# Designing a minibinder for a GAF domain protein

The target is a GAF domain-containing protein from Bacillota.

Target sequence: MAEFTRDEPAGDAGPQGGVSTLEGLRARTLAWLREEAGRETRFRELAQAVCSRLCREFPHYSWVGVYMVEGDRLKLWAWDGPEPTQHVEIPLNAGLCGWAASTGQVANVPDVRKDPRYLQCFVSCQSEIVVPIARDGKVYGEIDIDSDRLAAFGADDEQFLKAVCAILAERAAADAEVRAVGGRTTGRPA

Starting binder: MSLEDMSNEELIALFRELAAEVGFDGETAERISEQSRHPEYPEAARGNLIFYIEEFRAELRRR

Structure prediction before any mutation:
């Protein structure tokens, strides 16, 4: 009997039911991103393309944004989702975004209502992951993803998003606009 | 008085007052108030209170 999957089969590929599996989708997204990052585009445009692709391709990524460190603030440079956030600027002492940028660590929160770091943007949000865009001890910014599903971000999502952010961090380090606003050294002095 | 000089209980009281005034969801405001006493992330919770208060004040100034 053929194995039934919940994903829409688009074609035949791979041993488990094709390229439409989440692992296949992640691999295609990383391949696409490596190609896009090799083009002569500004980081802000690349960040927007990433937000749009992630939000479109991954049903559990309900809202995707990229915040960049500008001084003692996080500024929203790109996003995609059903509605805009009012939090276009976040201080480094607020929200999961502020915590992630200040510590250089991933914040993967399975239930935002149980986490006191959570700064509410959307009533529908149930879980959130924030992954730093960091390289060589410097945090340039972060990917912030809200989900309308509890515990939406597993270990595979975290690994995937770290790979996305590694590519973004390499481009951020070389980008003129990003260099003009600086970043933040991880392991903040006390 | 600067928000940085206020105690957590003073910040919670101000947050609740302003949240009611701007029409912020009451159940959410209560949850945030309770979580602001959470022992695990006291600095982040305080930062959130200050952020909300500043946003509410800005909203009230626009009205």
């Amino acid at each position: 009997m053929a194995e039934f999957t919940r994903d829409e089969p688009a074609g035949d590929a791979g041993p488990q039911g094709g390229v439409s599996t989440l692992e296949g989708l992640r691999a295609r997204t990383l391949a696409w991103l490596r190609e896009e990052a090799g083009r002569e585009t500004r980081f802000r445009e690349l960040a927007q393309a990433v937000c749009s692709r992630l939000c479109r391709e991954f049903p559990h990524y309900s809202w995707v944004g990229v915040y960049m460190v500008e001084g003692d603030r996080l500024k929203l440079w790109a996003w995609d989702g059903p509605e805009p956030t009012q939090h276009v600027e976040i201080p480094l002492n607020a929200g999961l975004c502020g915590w992630a940028a200040s510590t250089g660590q991933v914040a993967n929160v399975p239930d935002v209502r149980k986490d006191p770091r959570y700064l509410q943007c959307f009533v529908s949000c149930q879980s959130e992951i924030v992954v730093p865009i960091a390289r060589d001890g410097k945090v340039y910014g972060e990917i912030d993803i809200d989900s309308d599903r509890l515990a939406a971000f597993g270990a595979d999502d975290e690994q995937f998003l770290k790979a996305v952010c590694a590519i973004l961090a390499e481009r951020a380090a070389a980008d003129a606009e990003v260099r003009a606003v600086g970043g933040r050294t991880t392991g903040r002095p006390a | 008085m600067s928000l940085e000089d206020m105690s957590n209980e003073e910040l919670i009281a101000l947050f609740r007052e302003l949240a009611a005034e701007v029409g912020f969801d009451g159940e959410t405001a209560e949850r945030i108030s309770e979580q602001s006493r959470h022992p695990e992330y006291p600095e982040a919770a305080r930062g959130n209170l200050i952020f909300y208060i500043e946003e509410f004040r800005a909203e009230l100034r626009r009205r």

Every structure and effect on binding here is a computed estimate, not a measurement.

## The middle of the binder's third helix

Problem: Is the variant with N to I at position 48 predicted to be a weaker or stronger partner than the starting binder?

Solution: Much weaker, it appears. The binder's N48 hydrogen-bonds to the backbone of target G95, P116, R117 and Y118 and rests against L119. Isoleucine's side chain cannot form such bonds, which probably explains why no reliable complex emerges.

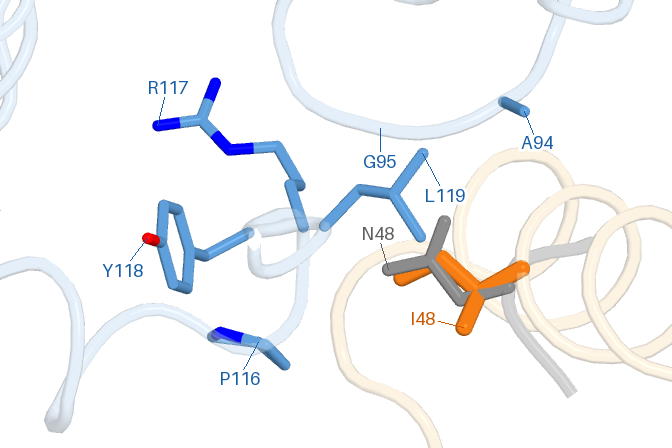
N to I at position 48 near target G95 and P116 to L119, with the old side chain gray, the new one orange and target residues blue. These views use one predicted model apiece and draw its polar contacts as dashes; the text counts only contacts that most of the models share.

Problem: The variant with N to D at position 48 and the running best are predicted to bind about equally. True or false?

Solution: False; the variant's predicted binding is far worse, and its placement is uncertain. Aspartate has nearly asparagine's shape, but it is charged and lacks the amide's hydrogen-bond donor. The target's backbone seems to need that chemistry as well as the fit.

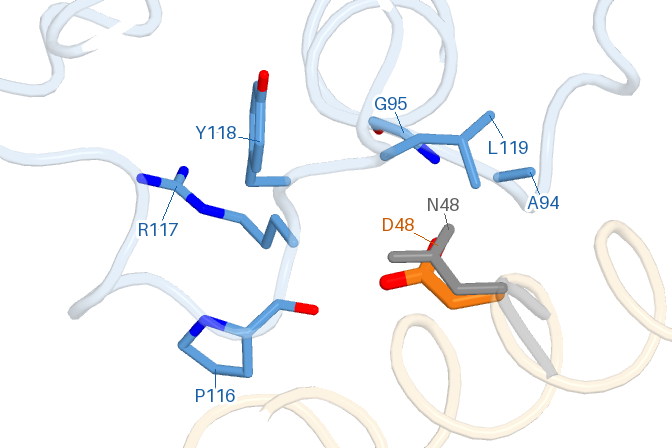
N to D at position 48, overlaid on the earlier pose near target G95 and P116 to L119.

## The flanks of the interface

Problem: Would you expect H to L at position 38, Y to R at 52 and E to Q at 55 to help the binder engage the target?

Solution: No, they should hinder engagement. The binder's loop residue L38 keeps contact with target P116, though its neighbor Y41 loses it. In helix 3, R52 still meets target L119 but lacks tyrosine's hydrogen bond to the Q120 backbone, and Q55 only grazes target H87, to which glutamate was hydrogen-bonded. Any of these losses could contribute.

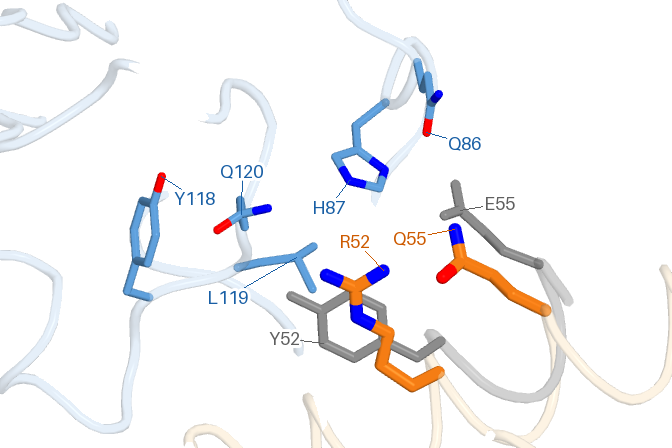
Y to R at position 52 and E to Q at 55, near target H87, L119 and Q120.

Problem: Say whether A to F at position 44 raises predicted binding.

Solution: It does. In the binder's helix 3, A44 touches only target R117, whereas F44 lies against N93, A94, G98 and W99. The large ring probably buries surface that a methyl group cannot reach, outweighing the lost contact between binder F51 and target A94. This variant becomes the running best.

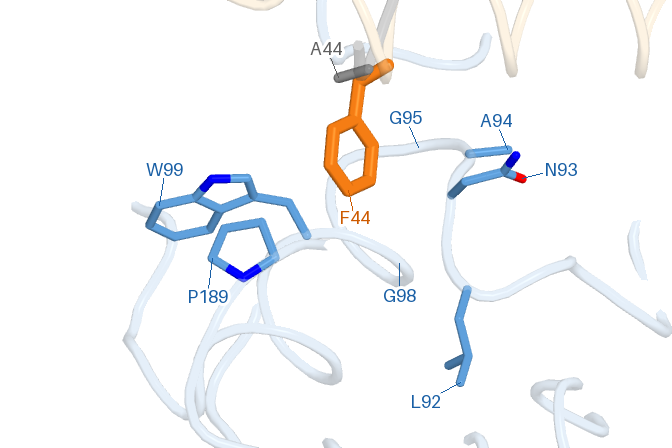
A to F at position 44, near target N93, A94, G98 and W99.

Problem: What is the predicted net effect of T to S at position 28 with Q to L at 35?

Solution: A net gain in predicted binding, and both helix 2 replacements carry forward. The binder's S28 hydrogen-bonds to target Q120, which threonine hardly reached. L35 gives up glutamine's bond to the target's R113 backbone but adds K114 to its contact with P116, both of which offer nonpolar carbon. Binder R31 also gains a bond to Q120, and H38 gains contact with P116. The credit cannot be divided between the replacements.

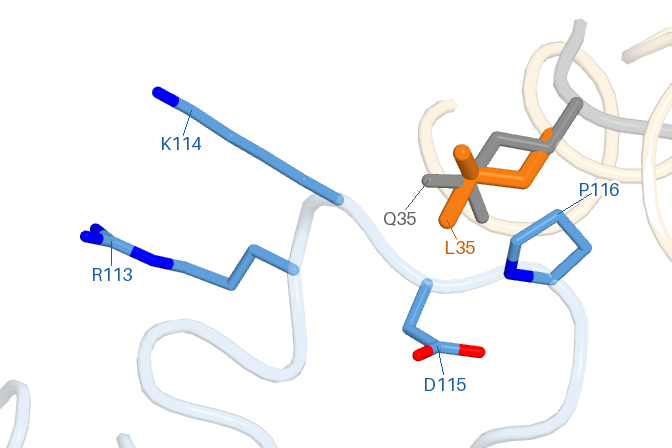
Q to L at position 35, near target R113, K114 and P116.

Problem: Is the variant with Y to H at position 41 and G to A at 47 a weaker or stronger predicted partner?

Solution: Much weaker, it appears. The binder's loop residue Y41 touches target W99 and R117, but the smaller H41 keeps only R117. In helix 3, A47 presses on target N93 and A94, which glycine merely skims. Binder P39 also takes over from H38 against target P116. Lost aromatic contact or crowding at 47 could be responsible.

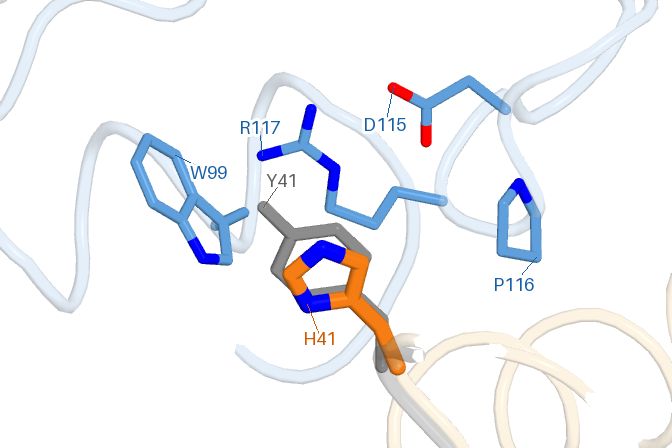
Y to H at position 41, near target W99 and R117.

## The face of the third helix

Problem: The variant with H to Q at position 38, F to Y at 44 and N to D at 48 is predicted to bind about as well as the running best. True or false?

Solution: False; it is predicted to bind far worse, with no dependable pose. Aspartate at binder position 48 is already very damaging alone, so this says little about glutamine beside target P116 or an added hydroxyl near W99.

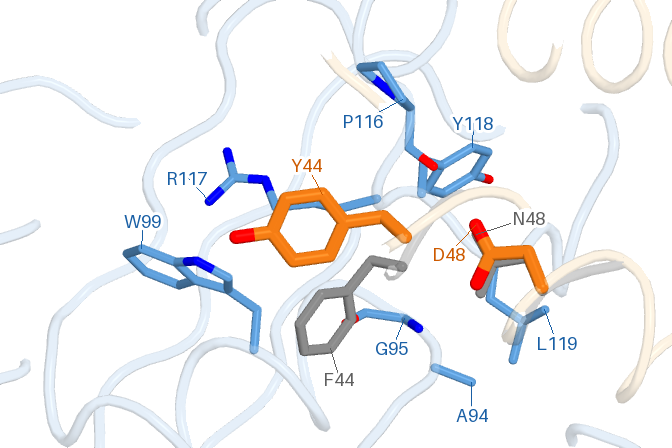
F to Y at position 44 and N to D at 48, overlaid on the earlier pose near target G95, W99 and R117.

Problem: Would you expect G to V at position 47 and N to V at 48 to help engagement?

Solution: No, they should hinder it severely, and the complex cannot be placed with confidence. The binder's V48, like isoleucine, has no side-chain group to bond to the target's backbone. V47 may also crowd target N93 and A94.

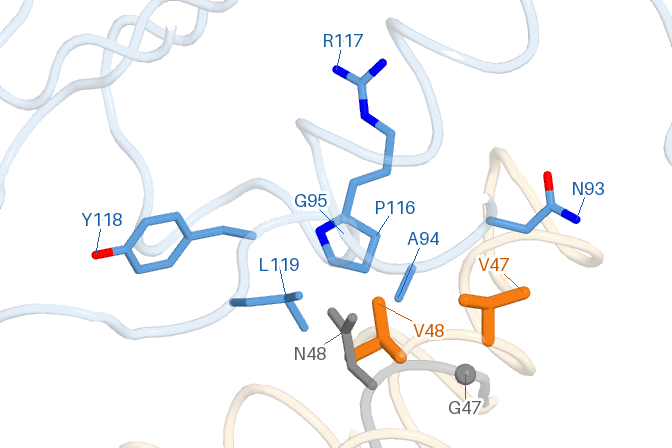
G to V at position 47 and N to V at 48, overlaid on the earlier pose near target N93 to G95 and R117.

Problem: Say whether F to E at position 44 with G to P at 47 raises predicted binding.

Solution: It doesn't; predicted binding falls sharply, and the binder shifts. Its E44 keeps target R117 but loses the ring's contacts with N93, A94, G98 and W99. P47 touches target N93 and A94, but proline tends to distort helices. Binder H38 also leaves target P116, and Y41 leaves W99 and R117. Either replacement could drive the disruption.

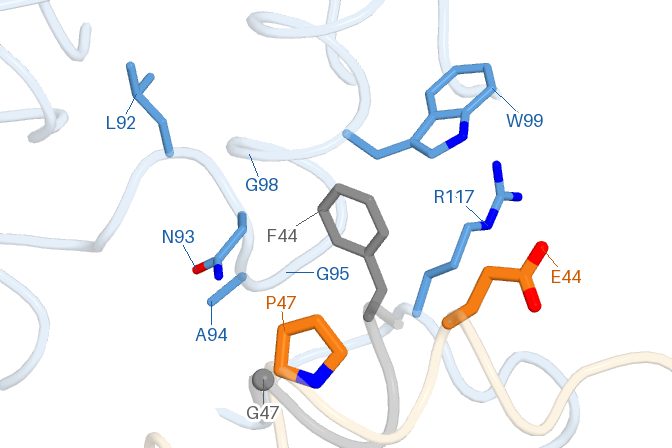
F to E at position 44 and G to P at 47, near target N93, A94, W99 and R117.

Problem: What is the predicted net effect of F to E at position 44 with E to T at 55?

Solution: A large net loss in predicted binding, with no trustworthy pose. The binder trades its ring beside target W99 for a charge and loses the glutamate that hydrogen-bonds to target Q86 and H87. E44 is shared with the previous variant, making it the likelier cause, though it is never tested alone.

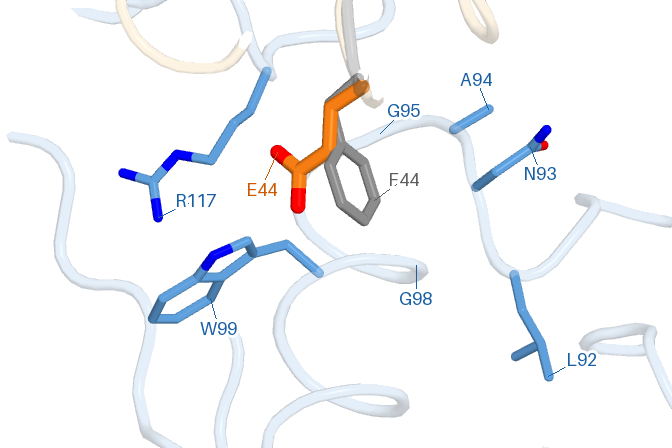
F to E at position 44, overlaid on the earlier pose near target N93, A94, G98 and W99.

Problem: Is the variant with R to L at position 31, N to Q at 48 and F to Y at 51 a weaker or stronger predicted partner?

Solution: Much weaker, it appears, and its position on the target is unresolved. The binder's Q48 keeps an amide but may be too long for the backbone site. L31 cannot make arginine's bond to target Q120, and Y51 adds a hydroxyl to a ring that sits against target H87, P91 and L119. These effects cannot be separated.

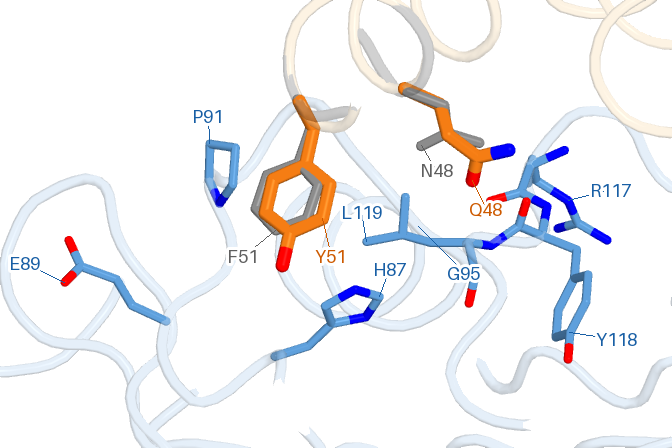
N to Q at position 48 and F to Y at 51, overlaid on the earlier pose near target H87, P91, G95 and L119.

## The second helix and the end of the third

Problem: The variant with L to V at position 35 and the running best are predicted to bind about equally. True or false?

Solution: True, about equally. The binder's V35 keeps target K114 and P116 and adds D115, while Y41 gains contact with P116. The site seems to tolerate a smaller nonpolar side chain, but the extra contacts bring no clear benefit. The running best keeps L35.

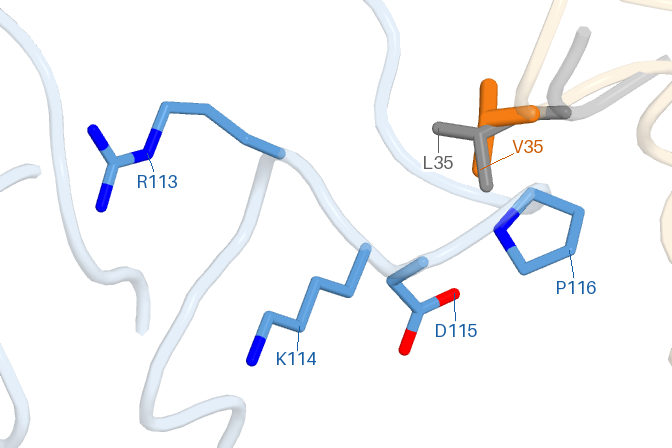
L to V at position 35, near target K114, D115 and P116.

Problem: Would you expect N to F at position 48, Y to L at 52 and E to S at 55 to help engagement?

Solution: No, they should hinder it greatly, and no convincing complex forms in the prediction. The binder's F48 puts a bulky ring where the amide bonds to the target's backbone, which may be enough to explain the loss. The side chains that bond to target Q120, Q86 and H87 are replaced as well.

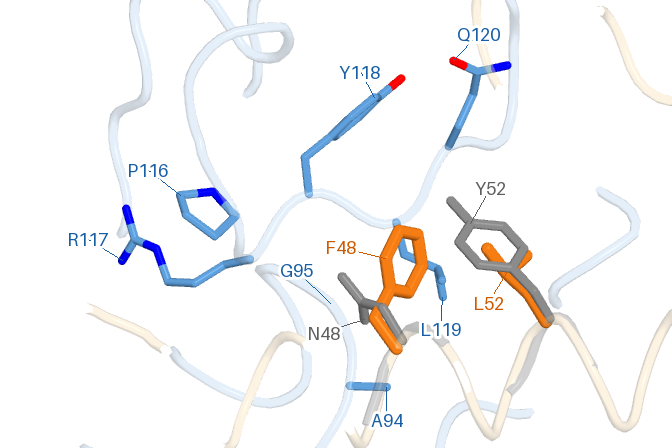
N to F at position 48 and Y to L at 52, overlaid on the earlier pose near target G95 and P116 to Q120.

Problem: Say whether L to I at position 35, A to I at 45 and E to N at 55 together raise predicted binding.

Solution: They do, and all three enter the running best. The binder's I35 retains target K114 and P116, while I45 in helix 3 settles against P116, which alanine scarcely reached. Binder Y41 also gains P116, and D25 meets target V123. N55 loses the bonds to target Q86 and H87 and only brushes H87. Fuller nonpolar cover of the proline plausibly outweighs that loss, though no replacement is isolated.

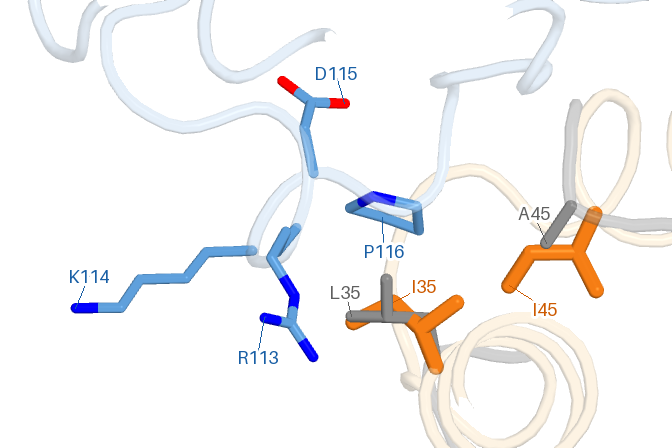
L to I at position 35 and A to I at 45, near target K114 and P116.

Problem: What is the predicted net effect of Y to L at position 52?

Solution: A net loss in predicted binding. The binder's L52 still touches target L119 but loses the hydrogen bond to the Q120 backbone, as arginine did. This lone replacement suggests that tyrosine's hydroxyl, its ring or both contribute.

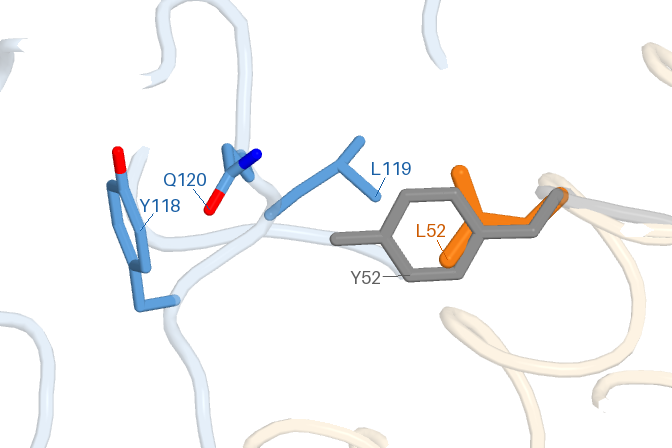
Y to L at position 52, near target Y118, L119 and Q120.

Problem: Is the variant with D to H at position 25, E to Y at 43 and Y to I at 52 a weaker or stronger predicted partner?

Solution: Much weaker, it appears, with no reliable pose. The binder's I52 lacks tyrosine's hydroxyl, H25 alters a loop residue touching target V123, and Y43 adds bulk where glutamate just reaches target N93. Losing Y52 probably contributes, but the earlier contacts do not explain so large a drop.

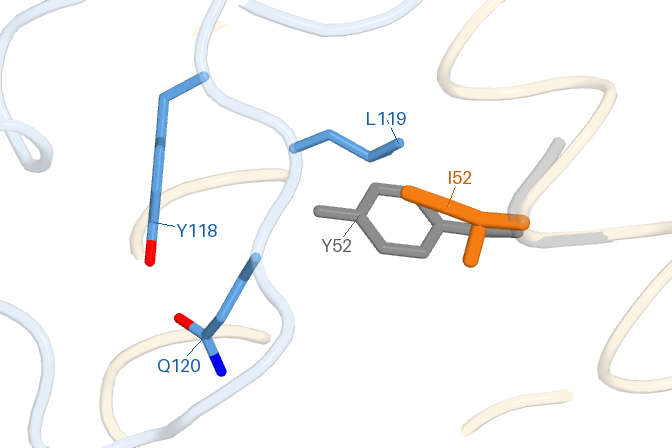
Y to I at position 52, overlaid on the earlier pose near target Y118, L119 and Q120.

## The whole interface

The best design carries S28, I35, F44, I45 and N55. It is predicted to bind far better than the starting binder, with a confidently modelled interface.

Final binder: MSLEDMSNEELIALFRELAAEVGFDGESAERISEISRHPEYPEFIRGNLIFYIENFRAELRRR

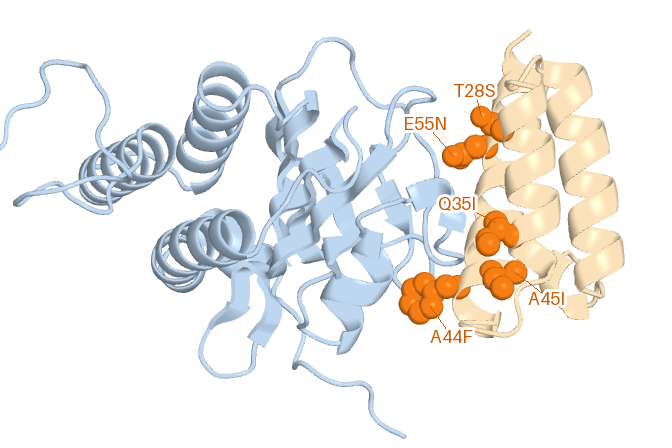
The final complex, with the target pale blue, the binder pale orange and side chains that differ from the start as orange spheres.

The predictions favor asparagine at binder position 48, bonded in the final design to the backbone of target G95, R117 and Y118. They also favor phenylalanine at 44 beside target W99, and tyrosine at 52 against target L119 and the Q120 backbone.

With less certainty, they favor nonpolar side chains at binder positions 35 and 45 around target P116, and hydrogen-bonding residues at 28 and 31 facing Q120, although binder R31 lies near the like charge of target R113. The binder's rings at 41 and 51 seem worth keeping, while the hydrogen bonds from 55 appear dispensable.

The predictions argue most strongly against replacing the binder's N48, even with a close relative, and also against removing Y52. Glutamate at 44 and anything larger than glycine at 47 look risky, though both are seen only alongside other replacements.